# Reading a Nanobody Interface on a HutD-Family Protein, One Change at a Time

The target is a HutD-family protein from Actinomycetes, and the binder is a nanobody. Residues are counted straight along each chain as shown.

Target sequence: MDGTAVLRWDDLTVTPWKNGGGSTRGLASSPSGSTLADFDWRVSVAEVGADGPFSAFPRIDRVIMLVDGGTMVLDVDGVAHTLGRFDSLAFDGEAATTCRLPSGPTRDLNLMTRRGRARGSLVAVDVAGQYETVVGEGDVAVLVALTPGLILAPGRGLGALDSVMRDRPGSLRISGTGTLAEIRISPQR

Starting binder, the first baseline: QVQLQESGGGLVQAGGSLRLSCAASGINLEDYFMAWYRQTPGKQRERIAIIYDDGETNYVDSVKGRFTISRDDAKNTMYLQMNSLIPEDTAVYYCNLNGPDEGDKGSFWGRGTQVTVSS

Here is the predicted structure of the unmutated complex.
């Protein structure tokens, strides 16, 4: 158990938004016991069901990736950005942000990191046979299956939006054919 | 419900000063971070100043040293002191309020106040 955890999409707690426009599943956050007000970093997937605003987060850097659905338009501080499947956008968490859903509901992978406490990246990776990533001391990796066809180990396949997390030194290996999102988080002092 | 009302805008000659106020009702400012935005015709809205709940501030380069954002939580009001105004500062100025709740609260905006700086 130390160092590697599998996070099944169907086991994640769904939190509806108070405005009724969507829901969020939290995948991981740090420190242990942290809230939306005091996390150093947080990984989540939003299900966005309607046009509308996103909450803002002080002192947070955000990356959003469109992981399901056709198209999403994010207006960030008055600038429109169009995201297609597996496109991502990095922006300031303080930004006034709204979305439009010209192709219907979407699912969005979110990475949030607190400036001065953590920094991170979120990139799509194509897997053709095998993929390995190495986690160093103090670092965290979260691999999110974006397609079916990915395998953590014999008998341990990953469905779409299942995730694997490692927070101790060592390797993560994924085999099969498909696409994953790799999230990397490191401390910043 | 939540209402933000800007005041203090108007016409001023270059080199002059104005103080904008943003009074909030229906919400307690102490839990929110706040910002001033401005918009000139034909351009996108720009965040020019931000103040956090602990009083820390940040400014875009074009206003650093000339503008000061502040908050008075007892009066439920945010301010923008604008000194050494130049014609390029001519814009509609908006106050903006955001909370930290994931996906729940959007931003709240004032209706804007016009600032016009004549040469």
């Amino acid at each position: 158990m130390d160092g590697t955890a599998v996070l099944r999409w169907d086991d994640l707690t769904v939190t509806p938004w108070k405005n009724g426009g969507g829901s969020t599943r939290g995948l991981a956050s740090s420190p242990s016991g942290s809230t939306l007000a005091d996390f150093d970093w947080r990984v989540s997937v939003a299900e966005v069901g309607a046009d509308g605003p996103f909450s803002a987060f002080p002192r947070i850097d955000r990356v959003i990736m469109l992981v399901d659905g056709g198209t999403m338009v994010l207006d960030v501080d008055g600038v429109a950005h169009t995201l297609g499947r597996f496109d991502s956008l990095a922006f300031d968490g303080e930004a006034a942000t709204t979305c439009r859903l010209p192709s219907g509901p979407t699912r969005d992978l979110n990475l949030m990191t607190r400036r001065g406490r953590a920094r991170g990246s979120l990139v799509a990776v194509d897997v053709a046979g095998q993929y390995e990533t190495v986690v160093g001391e103090g670092d965290v990796a979260v691999l999110v299956a974006l397609t079916p066809g990915l395998i953590l180990a014999p008998g341990r396949g990953l469905g779409a939006l299942d995730s694997v997390m490692r927070d101790r030194p060592g390797s993560l290996r994924i085999s099969g054919t498909g696409t994953l999102a790799e999230i990397r988080i490191s401390p910043q002092r | 419900q939540v209402q933000l009302q800007e005041s203090g805008g108007g016409l001023v000659q270059a080199g002059g000063s104005l103080r904008l106020s943003c009074a909030a009702s229906g919400i307690n400012l102490e839990d929110y971070f706040m910002a001033w935005y401005r918009q000139t015709p034909g351009k996108q809205r720009e965040r020019i100043a931000i103040i956090y709940d602990d009083g820390e501030t940040n400014y875009v380069d074009s206003v650093k040293g000339r503008f000061t954002i502040s908050r008075d939580d007892a009066k439920n009001t945010m301010y923008l002191q604008m000194n050494s105004l130049i014609p390029e500062d001519t814009a509609v100025y908006y106050c903006n309020l955001n909370g930290p709740d994931e996906g729940d609260k959007g931003s709240f905006w004032g209706r804007g106040t016009q600032v016009t700086v004549s040469s």

Every structure and every outcome below comes from a structure prediction model, and none has been confirmed by experiment.

## Y52S

Tyr52 sits in the binder's CDR2. In the baseline it packs against the target's Pro58, Arg59 and Glu94, and it also hydrogen-bonds to Glu94. The change puts a small serine there.

Does the Y52S variant weaken or strengthen the association of the binder with the target?

Prediction: Weakens it. The model cannot place Ser52 with confidence, so its new contacts are unknown. A likely reason is size: serine has no aromatic ring with which to cover Pro58 and Arg59. The baseline stays as it was.

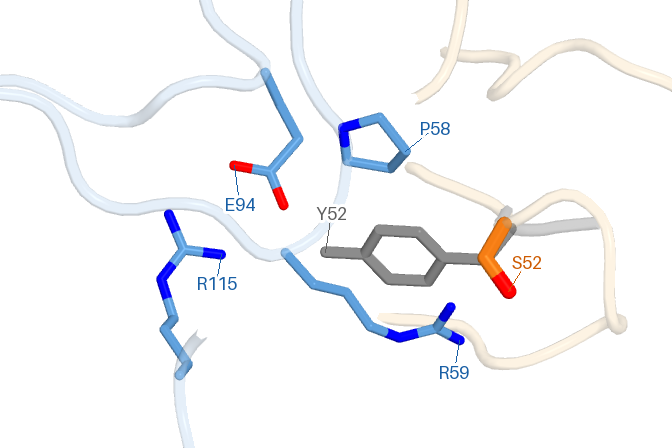
Close-up of Y52S laid onto the earlier design's pose, with the old side chain gray, the new one orange and the target's residues, including Pro58, Arg59 and Glu94, blue. These views use one predicted model apiece and draw its polar contacts as dashes; the text follows the consensus of the predictions, so the two can differ.

## K105L

Lys105 lies in the binder's CDR3. Its recorded contact is a hydrogen bond from its own backbone to the target's Ser55. The change swaps a charged side chain for a greasy one.

Does K105L strengthen how the binder holds onto the target?

Prediction: No, binding gets weaker. Leu105 has no reliable modelled position, so the fate of the Ser55 hydrogen bond is unclear. Leucine cannot form polar interactions through its side chain, which may suit this spot poorly. The baseline is unchanged.

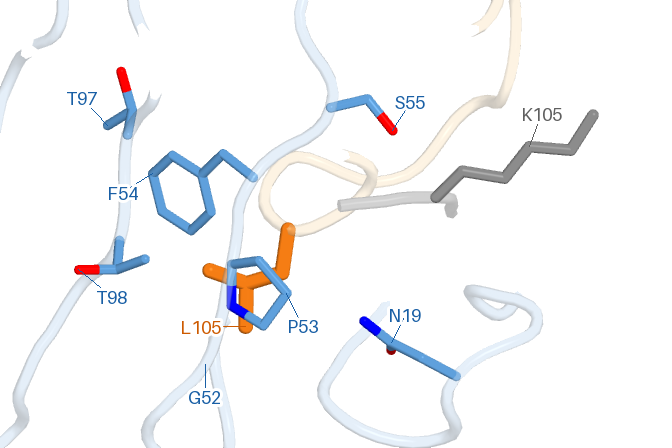
Close-up of K105L laid onto the earlier design's pose, with the target's Asn19, Pro53, Phe54 and Ser55 among the residues drawn.

## P100V/D104F

Both positions are in CDR3. Pro100 only grazes the target's Leu36, Ala56, Phe57 and Pro58. Asp104 does more: it packs against Lys18, forms a salt bridge with it, and hydrogen-bonds through its backbone to Ser55.

Suppose P100V/D104F were present. Would this binder become a poorer binder of the target?

Prediction: No, about as good as before. Val100 now packs on the target's Leu36 and Phe57, while Phe104 finds no lasting contact. The binder's Gln44 also loses its packing on Gly78. The gain at 100 may offset the loss at 104, but the pair alone cannot show that. The variant is not carried forward.

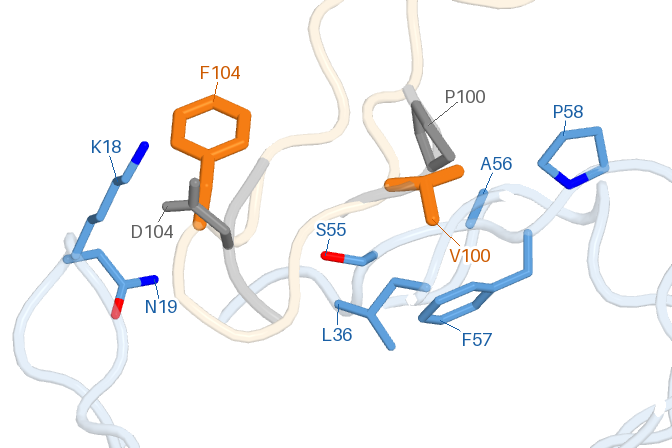
Close-up of P100V/D104F, with the target's Lys18, Leu36, Ser55 and Phe57 among the residues drawn.

## P100V

Here the valine is tried without its partner, on the same baseline. Pro100 still starts with only slight contact to the target's Leu36, Ala56, Phe57 and Pro58.

Does the P100V variant weaken or strengthen the association of the binder with the target?

Prediction: Does neither. Val100 packs on the target's Phe57 and Pro58, yet the expected binding hardly moves. One small nonpolar side chain has replaced another, which may be why so little changes. The baseline remains in place.

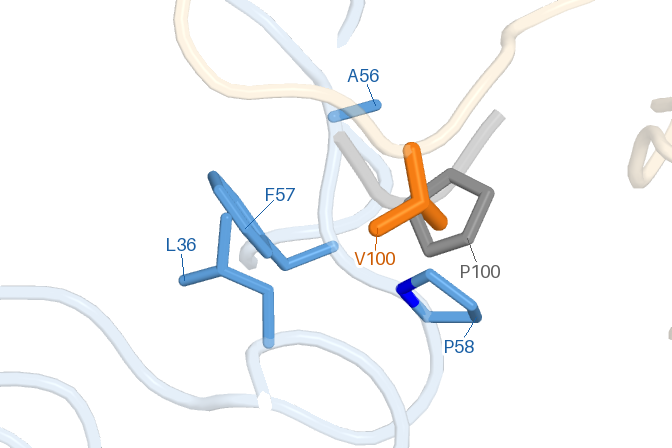
Close-up of P100V, with the target's Leu36, Ala56, Phe57 and Pro58 drawn.

## F33Y

Phe33, in CDR1, packs against the target's Ala56, Phe57, Pro58 and Glu94. Tyrosine keeps the ring and adds one hydroxyl group.

Does F33Y strengthen how the binder holds onto the target?

Prediction: No, binding gets weaker. Tyr33 is not placed confidently, so its contacts cannot be read. The added polar group probably fits poorly in a largely nonpolar setting. Phe33 stays in the baseline.

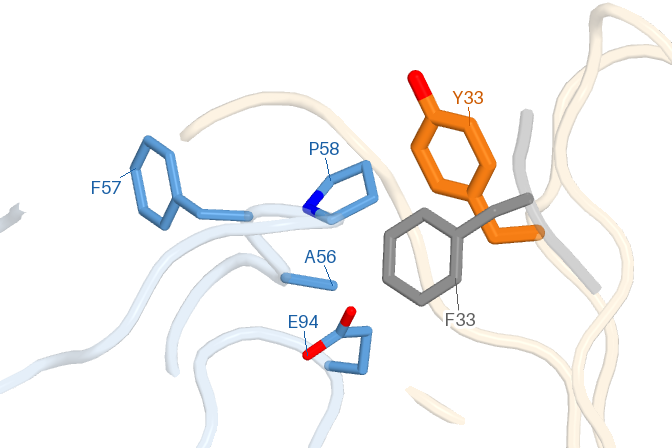
Close-up of F33Y, with the target's Ala56, Phe57, Pro58 and Glu94 drawn.

## G99A

Gly99 is in CDR3, just before Pro100, and comes only marginally near the target's Ala56. Alanine adds a single methyl group.

Suppose G99A were present. Would this binder become a poorer binder of the target?

Prediction: No, a far better one. Ala99 itself touches the target no more than glycine did, but neighboring Pro100 now packs on Phe57 and Pro58. Direct contact therefore does not explain the result. Alanine is less flexible than glycine, so it may steady the loop. G99A joins the baseline.

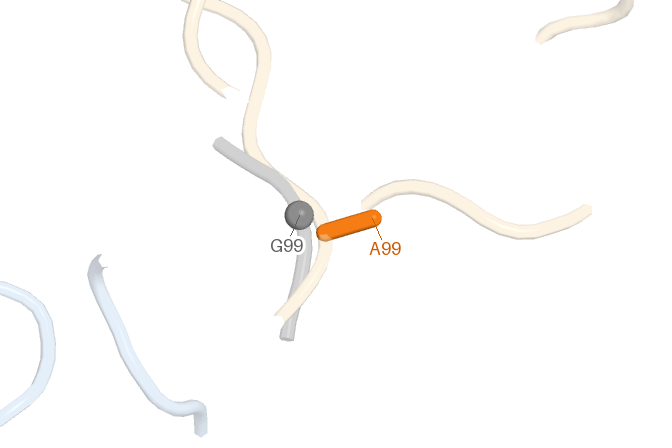
Close-up of G99A, where no target residue is close enough to be drawn.

## E102W

In the new baseline, CDR3 residue Glu102 packs on the target's Thr24 and Leu36 and forms a salt bridge with Arg42. Tryptophan is larger, aromatic and uncharged.

Does the E102W variant weaken or strengthen the association of the binder with the target?

Prediction: Weakens it. Trp102 packs on the target's Leu36 and Phe57, but the salt bridge is gone, and Pro100 loses its hold on Phe57. The extra aromatic surface apparently does not repay the lost charge pairing with Arg42. The baseline keeps Glu102.

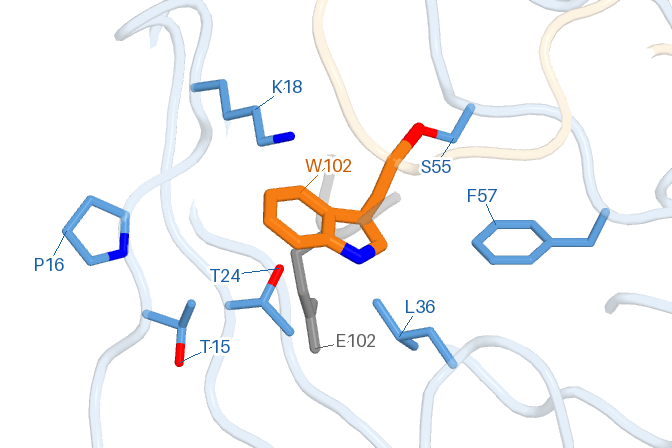
Close-up of E102W, with the target's Thr24, Leu36 and Phe57 among the residues drawn.

## D101T/K105Q

Two CDR3 residues change together. Asp101 forms a salt bridge with the target's Lys18 and a backbone hydrogen bond to Ser55. Lys105 now packs on Pro53.

Does D101T/K105Q strengthen how the binder holds onto the target?

Prediction: Yes, it strengthens binding. Thr101 keeps the backbone hydrogen bond but gives up the salt bridge. Gln105 packs on the target's Lys18, Pro100 gains Leu36, and Gln44 loses Val79. Removing Lys105's positive charge near Lys18 may help, though the two changes cannot be credited separately. Both enter the baseline.

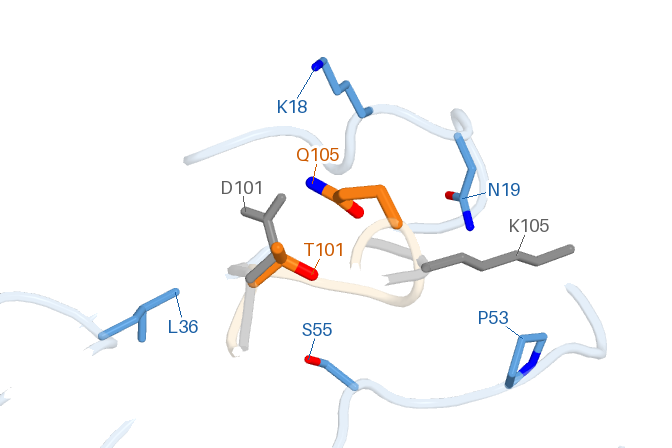
Close-up of D101T/K105Q, with the target's Lys18, Asn19, Leu36, Pro53 and Ser55 drawn.

## P100V, on the new baseline

The valine returns in a different setting. Pro100 now packs on the target's Leu36, Phe57 and Pro58, rather than merely grazing them.

Suppose P100V were present. Would this binder become a poorer binder of the target?

Prediction: Yes, a poorer one. Val100 packs on the same three residues. Elsewhere, Gln44 regains Val79, Arg47 gains a salt bridge with Asp92, and Thr101 gains a hydrogen bond to Ser55. These contacts do not explain the decline. Since the same swap was neutral earlier, its effect seems to depend on the rest of the loop. Pro100 stays.

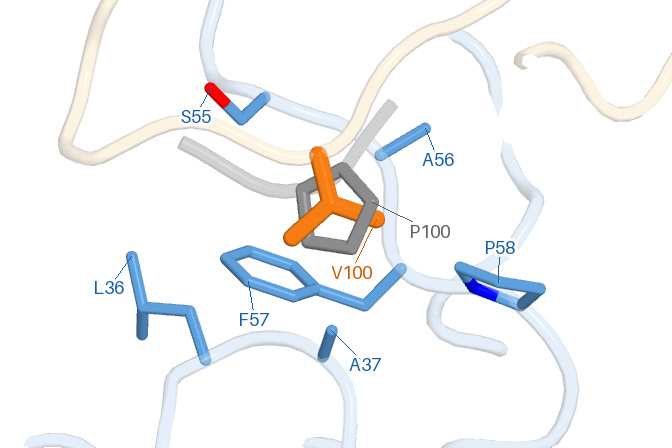
Close-up of P100V, with the target's Leu36, Phe57 and Pro58 among the residues drawn.

## F33Y/Y52N

Phe33 packs on the target's Ala56, Phe57, Pro58 and Glu94. Tyr52 covers Pro58, Arg59 and Glu94 and hydrogen-bonds to Glu94. This variant alters both aromatic residues.

Does the F33Y/Y52N variant weaken or strengthen the association of the binder with the target?

Prediction: Weakens it, by a wide margin. Neither new side chain is placed with confidence. Asparagine, like the serine tried earlier, lacks a ring, and that loss probably contributes. How much of the drop belongs to each change is unknown. The baseline is not altered.

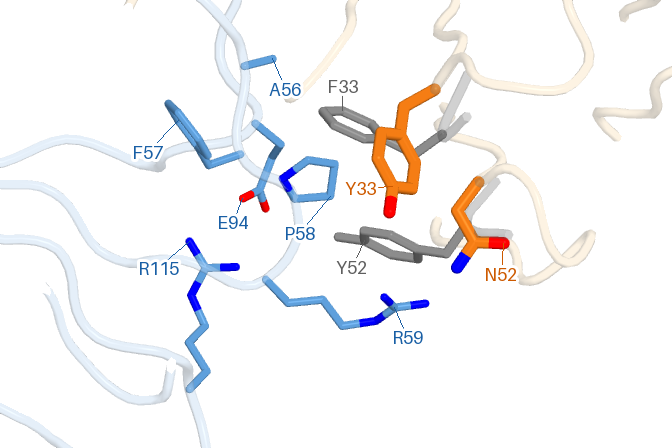
Close-up of F33Y/Y52N, with the target's Phe57, Pro58, Arg59 and Glu94 among the residues drawn.

## D54N

Asp54, in CDR2, forms a salt bridge with the target's Arg59. Asparagine is nearly the same size but carries no charge.

Does D54N strengthen how the binder holds onto the target?

Prediction: No, binding gets weaker. Asn54 still reaches Arg59, now through a hydrogen bond. Thr101 gains a hydrogen bond to Ser55, and Gly103 gains one through its backbone, but these do not rescue the variant. Loss of the negative charge opposite Arg59 is the likely reason. Asp54 is retained.

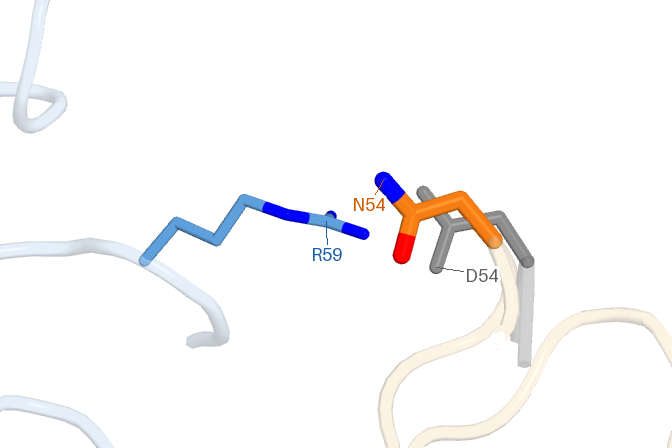
Close-up of D54N, with the target's Arg59 drawn.

## I50M/Y52F

Both residues belong to CDR2. Ile50 packs on the target's Glu94. Tyr52 packs on Pro58, Arg59 and Glu94, with a hydrogen bond to Glu94.

Suppose I50M/Y52F were present. Would this binder become a poorer binder of the target?

Prediction: Yes, a much poorer one. Met50 still packs on Glu94. Phe52 keeps Pro58 and Arg59 but loses both contacts with Glu94, as expected for the hydrogen bond once the hydroxyl is gone. Tyr37 also loses its hydrogen bond to the backbone of Ala96. New contacts from Pro100 to Ala37, and from Thr101 and Gly103 to Ser55, do not compensate. The two changes' shares cannot be separated, and neither is kept.

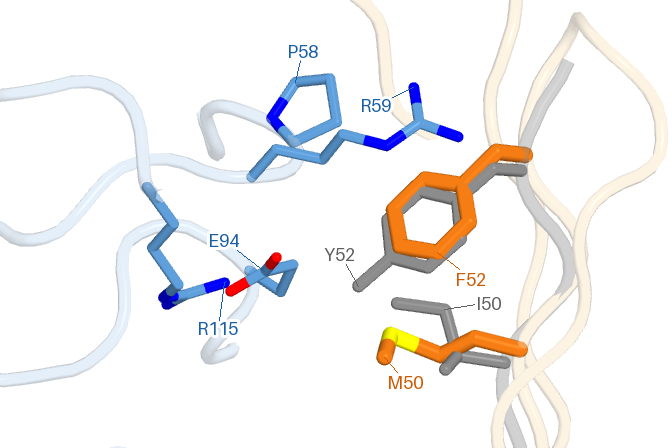
Close-up of I50M/Y52F, with the target's Pro58, Arg59 and Glu94 among the residues drawn.

## E102V

Glu102 now hydrogen-bonds to the target's Thr24, packs on Thr24 and Leu36, and pairs with Arg42 in a salt bridge. Valine is smaller and uncharged.

Does the E102V variant weaken or strengthen the association of the binder with the target?

Prediction: Weakens it. Val102 keeps only the packing on Leu36. Pro100 lets go of Leu36, while Arg47 gains a salt bridge with Asp92. As with tryptophan, the missing partner for Arg42 is a plausible cause. Glu102 remains in the baseline.

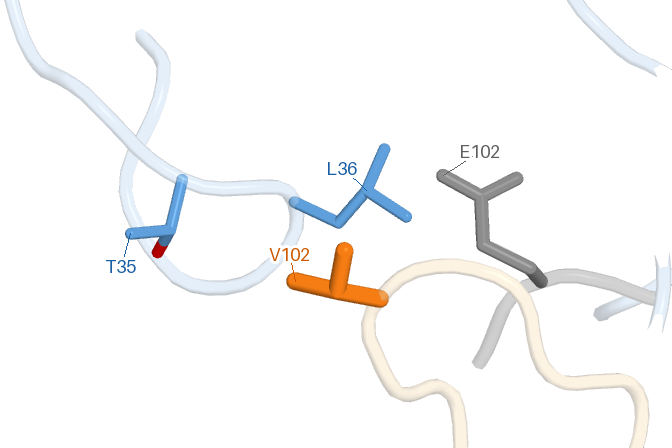
Close-up of E102V, with the old binder laid onto the new pose and the target's Thr35 and Leu36 drawn.

## D54I

Asp54 is tested again, still in its salt bridge with the target's Arg59. Isoleucine replaces the charge with a branched, nonpolar side chain.

Does D54I strengthen how the binder holds onto the target?

Prediction: No, binding gets far weaker. Ile54 has no dependable modelled position. It can offer Arg59 neither a charge nor a hydrogen bond from its side chain, which fits a larger drop than asparagine gave. The baseline holds.

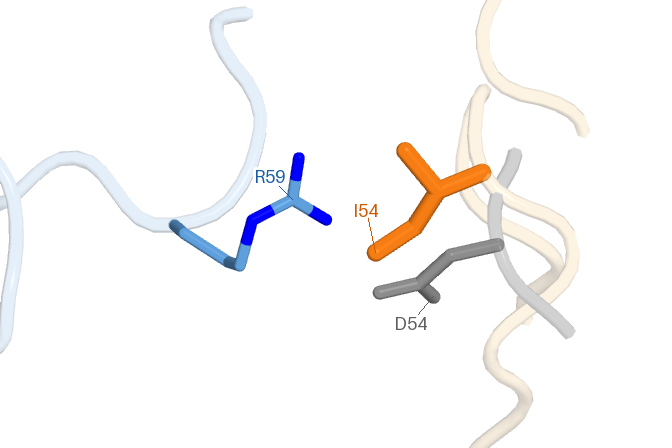
Close-up of D54I, with the target's Arg59 drawn.

## T101Y

Thr101 came in with D101T/K105Q. Its backbone hydrogen-bonds to the target's Ser55. Tyrosine is much bulkier.

Suppose T101Y were present. Would this binder become a poorer binder of the target?

Prediction: Yes, a much poorer one. Tyr101 keeps the backbone hydrogen bond, Gly103 adds another to Ser55, and Arg47 gains Asp92. But Pro100 loses Leu36 and Phe57, and Glu102 loses its packing on Thr24. The large ring may push the loop away from these partners. Thr101 stays.

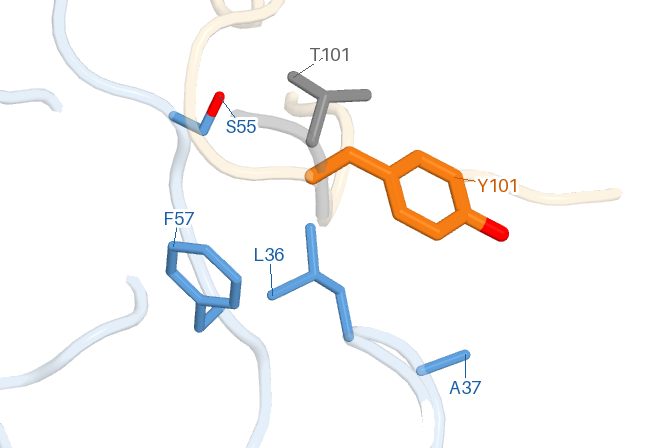
Close-up of T101Y, with the target's Leu36, Ala37, Ser55 and Phe57 drawn.

## D104G

In the current baseline, Asp104 hydrogen-bonds to the target's Asn19 and packs on Asn19 and Pro53. Glycine removes the side chain entirely.

Does the D104G variant weaken or strengthen the association of the binder with the target?

Prediction: Strengthens it. Gly104 makes only slight contact with Asn19, Pro53, Phe54 and Ser55. Meanwhile Arg47 gains a salt bridge with Asp92, and Thr101 a hydrogen bond to Ser55. Those gains may outweigh what Asp104 gave up, although similar gains accompanied weaker variants. D104G becomes part of the baseline.

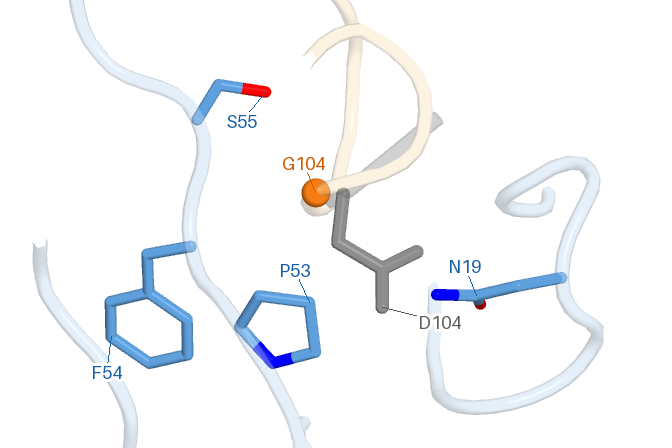
Close-up of D104G, with the target's Asn19, Pro53, Phe54 and Ser55 drawn.

## D53E/D54Y

These neighbors are in CDR2. Asp53 barely reaches the target's Arg59, while Asp54 forms a salt bridge with it. The variant lengthens the first side chain and makes the second aromatic.

Does D53E/D54Y strengthen how the binder holds onto the target?

Prediction: No, binding gets weaker. Glu53 takes up a salt bridge with Arg59, but Tyr54 settles on nothing. A charge supplied from position 53 apparently does not replace Asp54 fully, though the pair cannot be untangled. The baseline is kept.

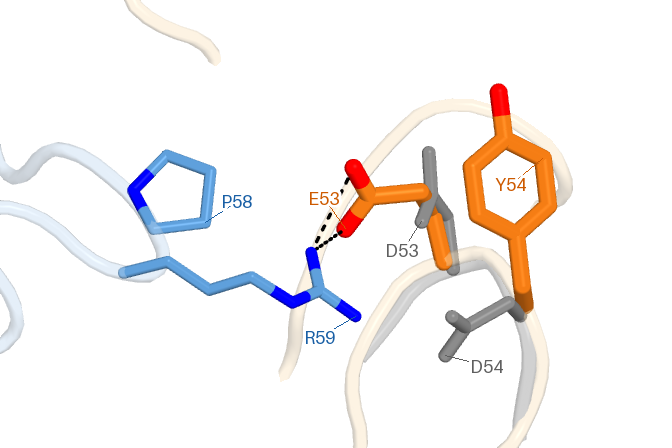
Close-up of D53E/D54Y, with the target's Pro58 and Arg59 drawn.

## The best design

The overall best is the D104G variant, which combines G99A, D101T, K105Q and D104G. It is predicted to bind far better than the starting binder, and its modelled interface is confident.

Best binder: QVQLQESGGGLVQAGGSLRLSCAASGINLEDYFMAWYRQTPGKQRERIAIIYDDGETNYVDSVKGRFTISRDDAKNTMYLQMNSLIPEDTAVYYCNLNAPTEGGQGSFWGRGTQVTVSS

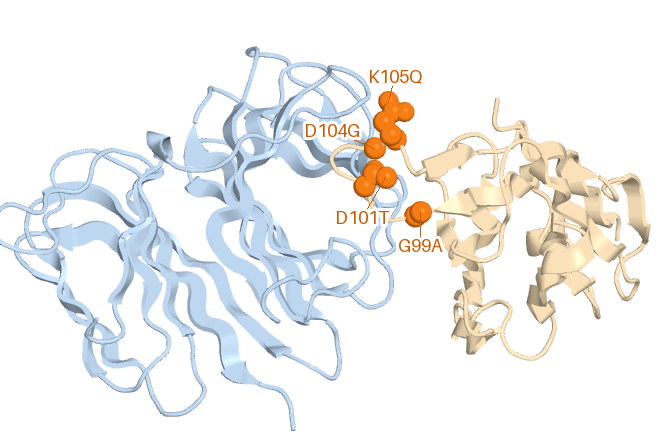
The whole final complex, with the target pale blue, the binder pale orange and the side chains that differ from the start shown as orange spheres.

## What this target wants from a binder

The predictions favor an aromatic patch beside negative charges. At 33, phenylalanine suits the target's Ala56, Phe57 and Pro58, and even tyrosine does worse. At 52, tyrosine combines ring packing with a hydrogen bond to Glu94. Serine does worse alone, and asparagine and phenylalanine do worse alongside other changes.

Position 54 needs a negative charge for Arg59; position 102 needs one for Arg42. Neutral replacements at either site are predicted to weaken binding, including a large aromatic at 102.

The rest of CDR3 favors restraint. Alanine at 99 helps greatly without touching more of the target. Proline at 100 becomes worth keeping once the loop around it has changed. Threonine at 101 works where tyrosine does not, and glycine at 104 is better than aspartate in the improved loop. Glutamine at 105 arrived with threonine at 101, so its own merit is unproven, while leucine there did worse in the starting binder.

What to avoid, then, is uncharged side chains facing the two arginines, lost aromatic rings at 33 and 52, and bulk at 101. Contacts alone are an imperfect guide: several variants gained hydrogen bonds or salt bridges and were still predicted to bind less well.